# Binder design against a DUF4291 domain-containing protein

The target was a DUF4291 domain-containing protein.

Target sequence: MPLLTEPYKEQVAVWPKQGRHVLAQFDNDTVVVYQAYSPAIGRYAAEHGVFGGDFSYTRMSWVKPNFLWMMYRSGWGTKENQEVTLALRVRRMFFDTLLAAAVPSSWDREQFETREEWSRAVGRSAVRLQWDPDHHPSGAKLDRRAIQLGLRGGVLEAFGRRELVEVIDLSDFVAEQRERLKSAGVRAIETPRERVYRPADPATATRLGLDEDVPQPLQPRDEPEGLGGA

Starting minibinder sequence: MKPLNNDEFDEMKTLQYDGQAFLALLEANPGMKITEKDRELFERVRKFLAEKFGVPKKKIPKGYTKESATKLFELFAKYVAEQKKKQ

Predicted structure:
């Protein structure tokens, strides 16, 4: 399945301005997440549809559903050993399992009464999460928060060996859009189509502290599935 | 300090978060035992300090005591903060 793209300026107009949201490309069956690696790791994954070769299953590996957060981290593919951007299409039920299992990387007083409870949950969990600032294409920080998920152990093995529906080497697209950003500015670029994702179980959304999607008033465009437009 | 690749940066973050969780548990339970899992974490941090941050081994706190672990994670946090400023 091809990765859908849209002008950044059209997407940002419908995105929440602040709060904890999972922006992602998804359909009924899949969710896209991103990683950036060296050519050795990235090309292997794109060729085989699974992680292997120089990829390590013995360390925690972090994924981002947000393309622009991945671009900030990788410098739009210009940072050493992050030259290959992968779009990783995973089964949607697996992605919801990650969200349901995720434990915050720092003590969250809303979810855990004590630091001890939080620390014990960290020790039991194969999935970690971190809320970070989301980023404008220029790299400037936004009031919207973006999620990262850290995967280890059996969850990482499932992710890298069994749950990848498709692995897309996005490196040429990243380079092209980086050049458009440089030459013609943010109004000229396209980015992967992202909308607010909510897990199927509302209890998961509550536990993660996901905010309500309060869309800005807009003229109707296309009818997005699941979420969107006011 | 040498720039970290993505795997190395992710490992650095993971070690920092796990270290913070360990110290929180230690604070709540001063009498707790240091487990094999804890010792593995300490060794991963020591290896990272030496190999990725270039810290001389003689400056890296040794042993598996609560005091040495506290010093170890405090040292690691210092280098993590410096690394984040440079990247």
């Amino acid at each position: 399945m091809p990765l859908l793209t849209e002008p950044y300026k059209e997407q940002v107009a419908v995105w929440p301005k602040q709060g904890r949201h999972v922006l992602a490309q998804f359909d009924n069956d899949t969710v896209v997440v991103y990683q950036a690696y060296s050519p050795a790791i990235g090309r292997y994954a794109a060729e085989h549809g699974v992680f292997g070769g120089d990829f390590s299953y013995t360390r925690m590996s972090w994924v981002k559903p947000n393309f622009l957060w991945m671009m900030y981290r990788s410098g739009w593919g210009t940072k050493e050993n992050q030259e290959v951007t992968l779009a990783l299409r995973v089964r949607r039920m697996f992605f919801d399992t990650l969200l349901a299992a995720a434990v915050p990387s720092s003590w969250d007083r809303e979810q855990f009464e004590t630091r001890e409870e939080w620390s014990r949950a960290v020790g039991r969990s194969a999935v970690r999460l971190q809320w970070d600032p989301d980023h404008h294409p220029s790299g400037a920080k936004l009031d919207r928060r973006a999620i990262q998920l850290g995967l280890r152990g059996g969850v990482l093995e499932a992710f890298g060996r069994r749950e990848l529906v498709e692995v897309i080497d996005l490196s040429d697209f990243v380079a092209e859009q980086r050049e458009r950003l440089k030459s013609a500015g943010v109004r000229a670029i396209e980015t992967p189509r992202e909308r607010v994702y909510r897990p199927a179980d509302p209890a998961t959304a509550t536990r993660l502290g996901l905010d309500e999607d309060v869309p800005q008033p807009l003229q109707p465009r296309d009818e997005p599935e699941g979420l969107g437009g006011a | 300090m040498k720039p970290l690749n993505n795997d190395e940066f992710d490992e650095m973050k993971t070690l920092q978060y796990d270290g913070q969780a360990f110290l929180a548990l230690l604070e709540a339970n001063p009498g707790m035992k240091i487990t094999e899992k804890d010792r593995e974490l300490f060794e991963r941090v020591r290896k990272f300090l030496a190999e990725k941050f270039g810290v001389p081994k003689k400056k890296i706190p040794k042993g598996y005591t609560k005091e040495s672990a506290t010093k170890l994670f405090e040292l690691f946090a210092k280098y993590v903060a410096e690394q984040k400023k440079k990247q």

All structures and effects on binding described here were predicted by computation, and none was measured.

Trial 1. Y17W, Q20M and A21S, all in the binder's first helix, were together predicted to weaken binding. In the starting design, binder Tyr17 lay against target Trp62 and Ser105 and hydrogen-bonded to Gln130. Binder Ala21 nestled against target Trp118, Ser119 and Val122, while binder Gln20 only grazed the surface. A bulkier ring at 17 or a hydroxyl at 21 may have fitted poorly, but the variant could not be placed reliably on the target. The starting design remained the running best.

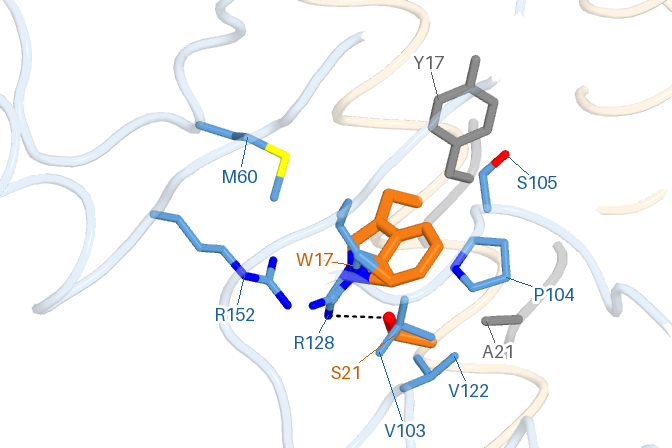
Y17W and A21S near target Ser105, Val122 and Arg128, with old side chains in gray, new ones in orange and target residues in blue. The close-ups each come from a single predicted structure, whose polar contacts are dashed; a bond that most other predictions lack is treated as absent in the text.

Trial 2. The single substitution E11I had a negative predicted effect. Binder Glu11, in the first helix, had rested against target Arg59. No dependable pose emerged for the variant, but a branched hydrocarbon plausibly suited this positively charged neighbor less than a flexible, acidic side chain did. Glu11 was kept.

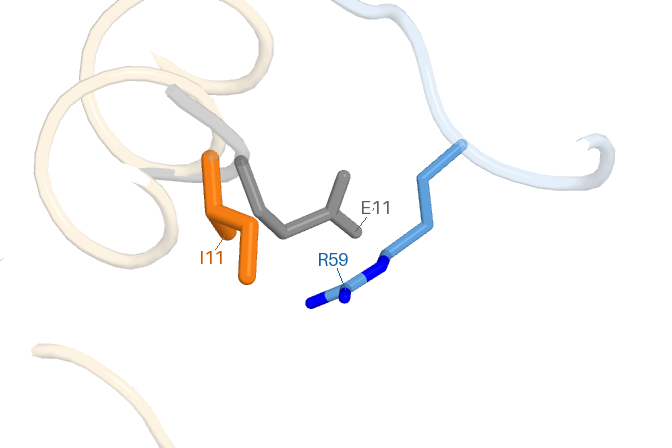
E11I beside target Arg59.

Trial 3. Combining N5Y, A24F and L25E was predicted to weaken binding, and the set was dropped. Binder Asn5, in the loop before the first helix, had touched target Asn81, while the helix's Ala24 and Leu25 met target Trp118 and Arg120, respectively. The substitutions added aromatic bulk and exchanged a hydrophobic side chain for a charged one. With the new contacts uncertain, none could be singled out.

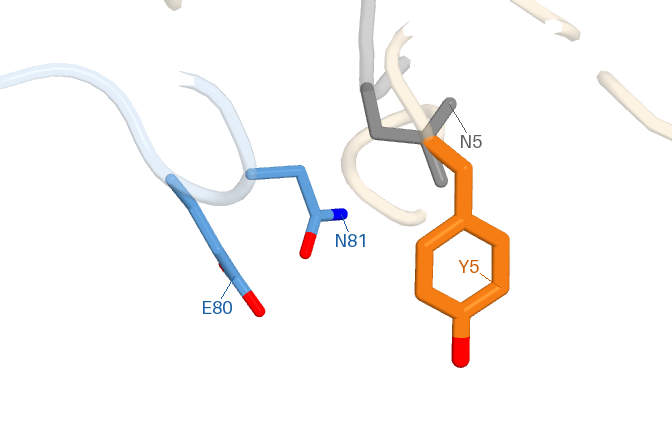
N5Y near target Glu80 and Asn81.

Trial 4. For N6K with K13R, the predicted effect was negative. In the first helix, binder Asn6 had hydrogen-bonded to the backbone of target Ala36 and touched Gln82. Binder Lys13 had lain against target Trp62 and hydrogen-bonded to Gln148. A long lysine might not reproduce the backbone bond made by a short amide, although there was no trustworthy pose to confirm this. Neither substitution was carried forward.

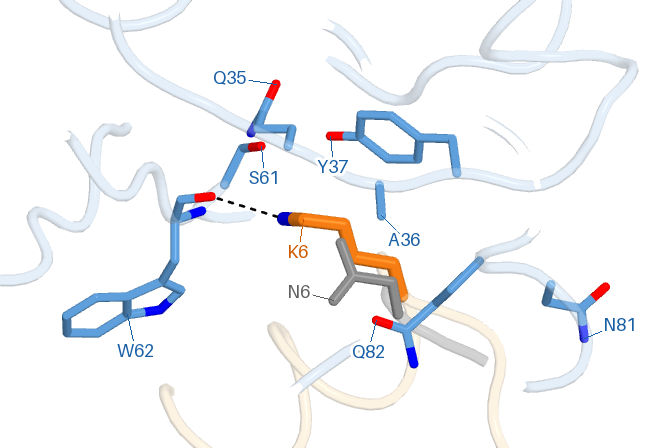
N6K among target residues including Ala36, Tyr37 and Gln82.

Trial 5. F9L, N29L and K37I were jointly predicted to weaken binding, leaving the starting design in place. Binder Phe9, in the first helix, had leaned on target Arg73. Binder Asn29, in the following loop, had hydrogen-bonded to target Glu116, and binder Lys37, in the second helix, to the backbone of target Gly123. The variant's placement was unresolved, but its aliphatic side chains could supply neither those hydrogen bonds nor an aromatic face for the arginine.

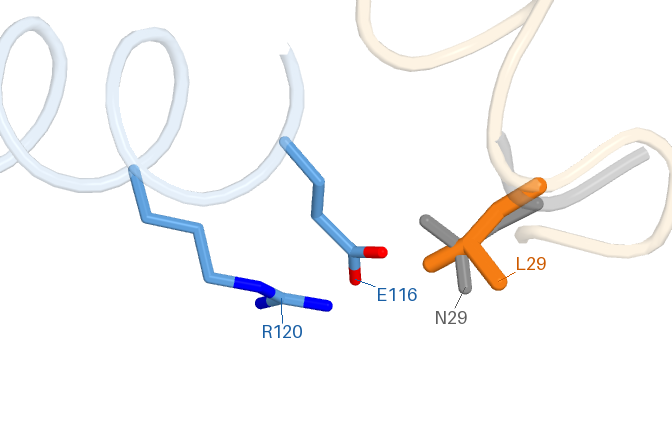
N29L near target Glu116 and Arg120, with the variant laid onto the earlier design's pose.

Trial 6. N5E and F9Y were predicted to strengthen binding, and this design became the running best. Binder Glu5 kept the contact with target Asn81 and added a hydrogen bond to Ser38, perhaps through its longer reach. Binder Tyr9 preserved an aromatic ring against target Arg73. Nearby, binder Pro3 met target Glu80, and the backbone of binder Leu4 bonded to target Asn81. Losses included the salt bridge from binder Asp18 to target Arg152. A better-anchored N-terminal loop may explain the gain, though neither substitution was tested alone.

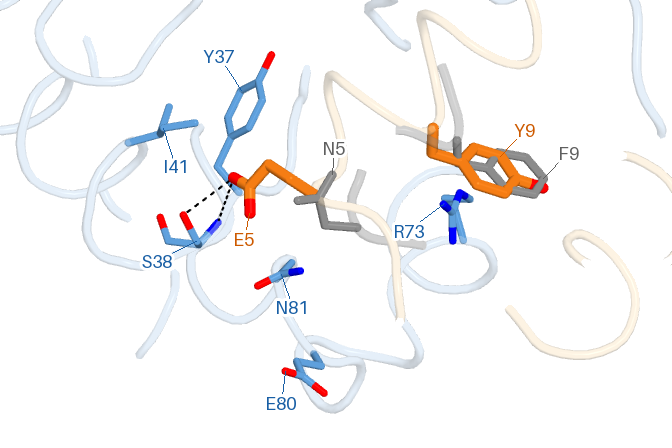
N5E and F9Y with target residues including Ser38, Arg73 and Asn81.

Trial 7. D7E plus Y9H had a negative predicted effect and was discarded. Binder Asp7, early in the first helix, had formed a salt bridge with target Arg59, and binder Tyr9 had contacted target Arg73. Glutamate retained the charge but extended it farther, while histidine offered a smaller ring. Either could have disturbed an arginine contact, but the modelled arrangement was too uncertain to tell.

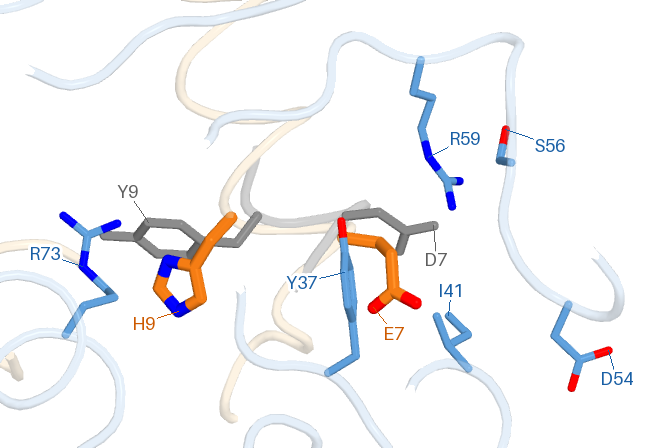
D7E and Y9H with target residues including Tyr37, Arg59 and Arg73.

Trial 8. D10L and E11D were predicted to weaken binding greatly, so the running best stood. Binder Asp10, in the first helix, had touched target Trp62 and hydrogen-bonded to its backbone, while binder Glu11 lay against target Arg59. Leucine could not make that side-chain bond, and aspartate shortened the reach at 11. Without a reliable pose, the two possible costs could not be separated.

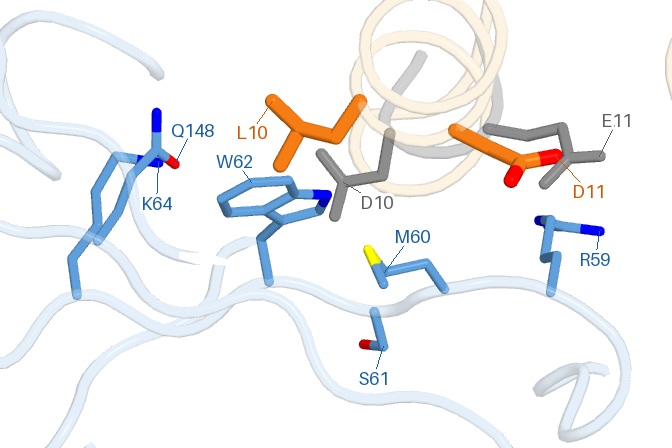
D10L and E11D near target Arg59, Trp62 and Gln148.

Trial 9. The predicted effect of A21F with A28G was strongly negative, and both were dropped. Binder Ala21 had sat against target Trp118, close enough for a backbone hydrogen bond to Ser119, whereas binder Ala28 only brushed target Glu116. The variant found no convincing placement. Phenylalanine may have been too large for the close approach at 21, and glycine may have loosened the end of the first helix.

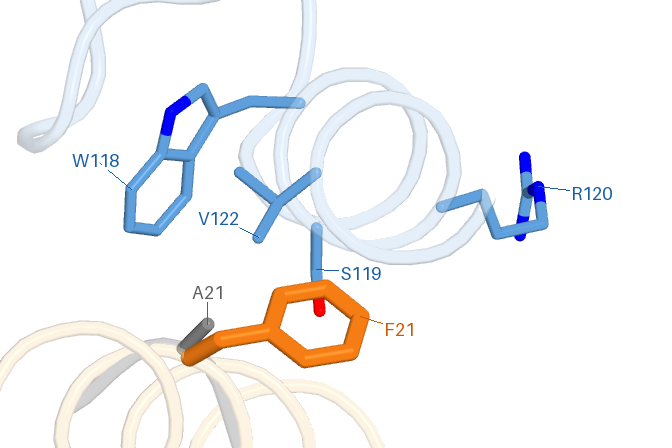
A21F near target Trp118, Ser119, Arg120 and Val122, with the variant laid onto the earlier design's pose.

Trial 10. D10W and Y17F had a positive predicted effect and entered the running best. Binder Trp10 gave up the hydrogen bond to the backbone of target Trp62 but lay against both Trp62 and Gln148. Binder Phe17 still touched target Ser105, without tyrosine's bond to Gln130 or its contact with Trp62. Binder Asp7 lost its salt bridge to target Arg59 and gained a hydrogen bond to Tyr37. The broad indole surface may have outweighed the lost polar contacts. The result also suggested that losing aspartate at 10 did not by itself explain trial 8.

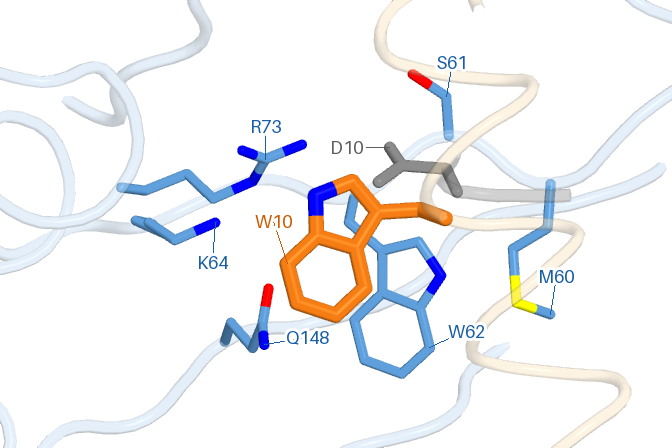
D10W among target residues including Trp62, Lys64 and Gln148.

Trial 11. L4F together with A24G was predicted to strengthen binding, and both were kept. In the N-terminal loop, binder Phe4 made the same backbone hydrogen bond to target Asn81 as leucine had. Binder Gly24, like alanine before it, only skimmed target Arg115. An unfavorable approach between binder Lys52 and target Arg59, both positive, disappeared and this may have helped, but contacts at the substituted positions did not explain the gain.

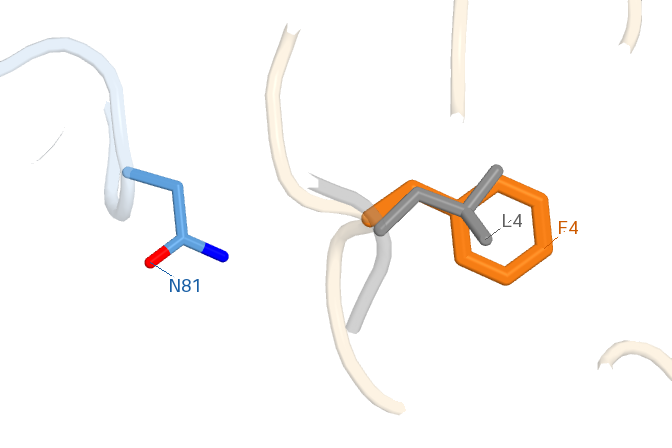
L4F beside target Asn81.

Trial 12. K13R, F22Y and Q83A gave a positive predicted effect and were carried forward. Binder positions 13 and 22 lay in the first helix and 83 in the third. None held a persistent target contact just before or after the change, so the contacts offered no explanation. Since K13R had also appeared in trial 4, N6K became the likelier cause of that setback, although the surrounding sequence differed.

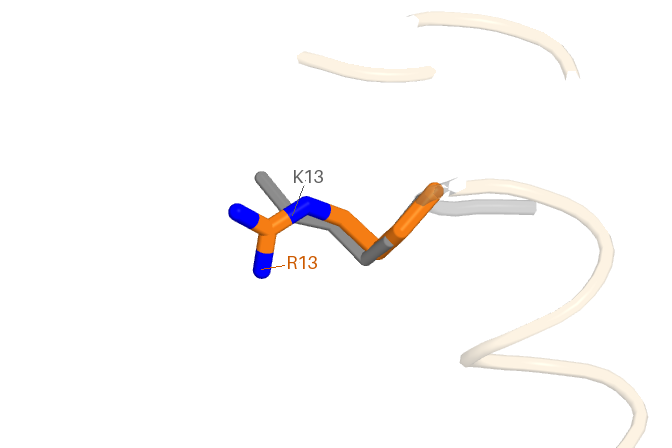
K13R, with no target residue close enough to be drawn.

Trial 13. On its own, E43R was predicted to strengthen binding, giving a new running best. Neither side chain at this position in the second helix made lasting contact with the target. Elsewhere, binder Asp18 regained its salt bridge to target Arg152, and binder Gln20 hydrogen-bonded to target Arg115, while binder Leu25 lost contact with target Arg115 and Glu116. The benefit was presumably indirect, perhaps because the charge reversal altered how the binder's helices settled.

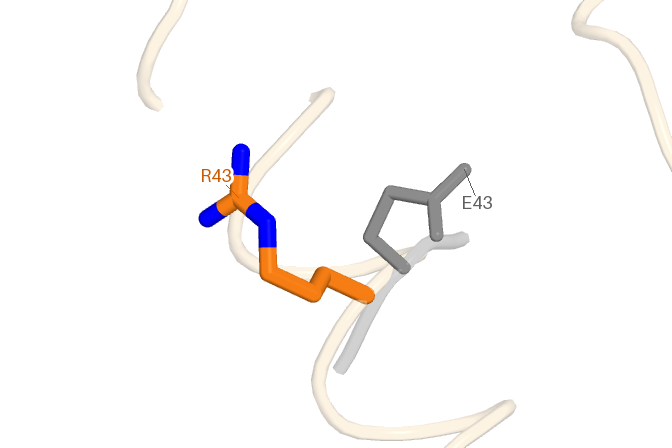
E43R, with no target residue near enough to be shown.

Trial 14. E8W was predicted to weaken binding sharply and was not kept. Binder Glu8, in the first helix, had made only glancing contact with target Arg59, yet the variant had no well-defined pose. So light a contact hardly explained so large an effect. Removing negative charge near the arginine, or adding a bulky ring at the interface's edge, may have contributed.

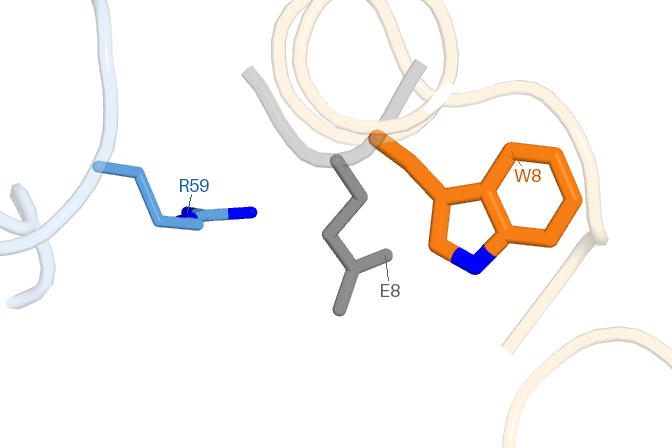
E8W beside target Arg59.

Trial 15. Pairing R13Q with L25K produced a large negative predicted effect, leaving the running best unchanged. Binder Arg13 had only just reached target Gln130, whereas binder Leu25 rested on target Ser119 and Arg120. Lysine at 25 could have been repelled by that arginine. However, the new contacts could not be established, and losing the binder's Arg13 may also have mattered.

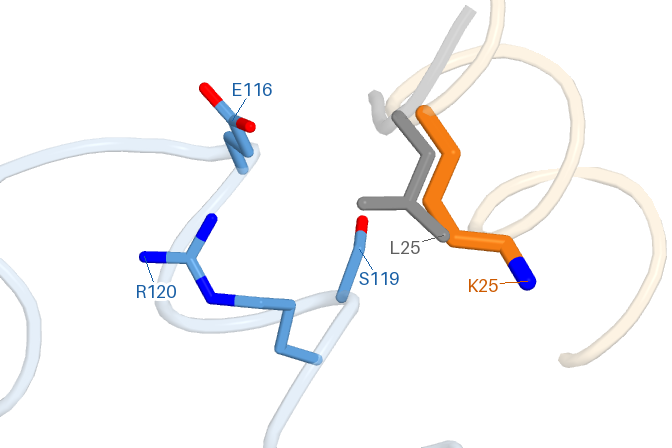
L25K near target Glu116, Ser119 and Arg120.

Trial 16. E5T and A50V were predicted to weaken binding, and neither was adopted. Binder Thr5 still touched target Asn81 but lacked glutamate's hydrogen bond to Ser38. Binder Pro3 and Phe4 also lost their backbone bonds to target Asn81, although binder Asp7 recovered its salt bridge to target Arg59. Position 50, in the binder's second helix, had no stable target contact with either residue. The shorter threonine probably loosened the N-terminal loop, though an indirect cost from valine could not be excluded.

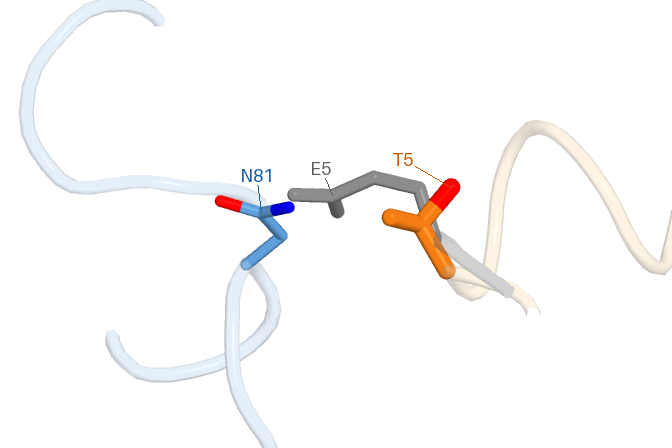
E5T beside target Asn81, with the old binder laid onto the new pose.

The best design overall came from trial 13 and carried L4F, N5E, F9Y, D10W, K13R, Y17F, F22Y, A24G, E43R and Q83A. It was predicted to bind far more strongly than the starting design, with a confidently modelled interface.

Final sequence: MKPFENDEYWEMRTLQFDGQAYLGLLEANPGMKITEKDRELFRRVRKFLAEKFGVPKKKIPKGYTKESATKLFELFAKYVAEAKKKQ

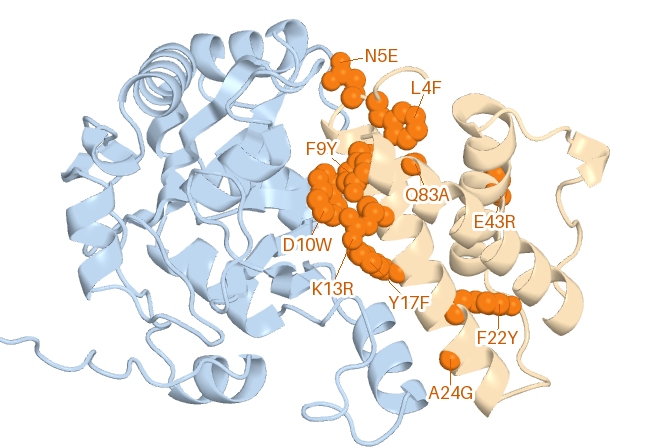
The whole final complex, with the target in pale blue, the binder in pale orange and side chains that differ from the start as orange spheres.

The predictions favored an interface carried by the binder's first helix and the loop before it. In that loop, they favored glutamate at 5 reaching target Ser38, with backbone bonds to target Asn81. Along the helix, the preferred design had aromatic side chains at 9, 10 and 17: tyrosine against target Arg73, tryptophan against Trp62 and Gln148, and phenylalanine against Ser105 and, in the final model, Trp62. Acidic binder residues met the target's arginines, with Glu11 at Arg59, Asp18 at Arg128 and Arg152, and Glu27 at Arg115. The favored binder also retained short polar residues at 6 and 7, a small alanine at 21, leucine at 25 and hydrogen-bonding side chains at 14, 29 and 37, and it benefited from arginine at 43, outside the direct contacts.

The clearest predicted liabilities were isoleucine at 11 and tryptophan at 8, each replacing a glutamate near target Arg59. With less certainty, because they came alongside other substitutions, the predictions also disfavored bulk at 21, lysine at 6 or 25, threonine or tyrosine at 5, and leucine or histidine at 9.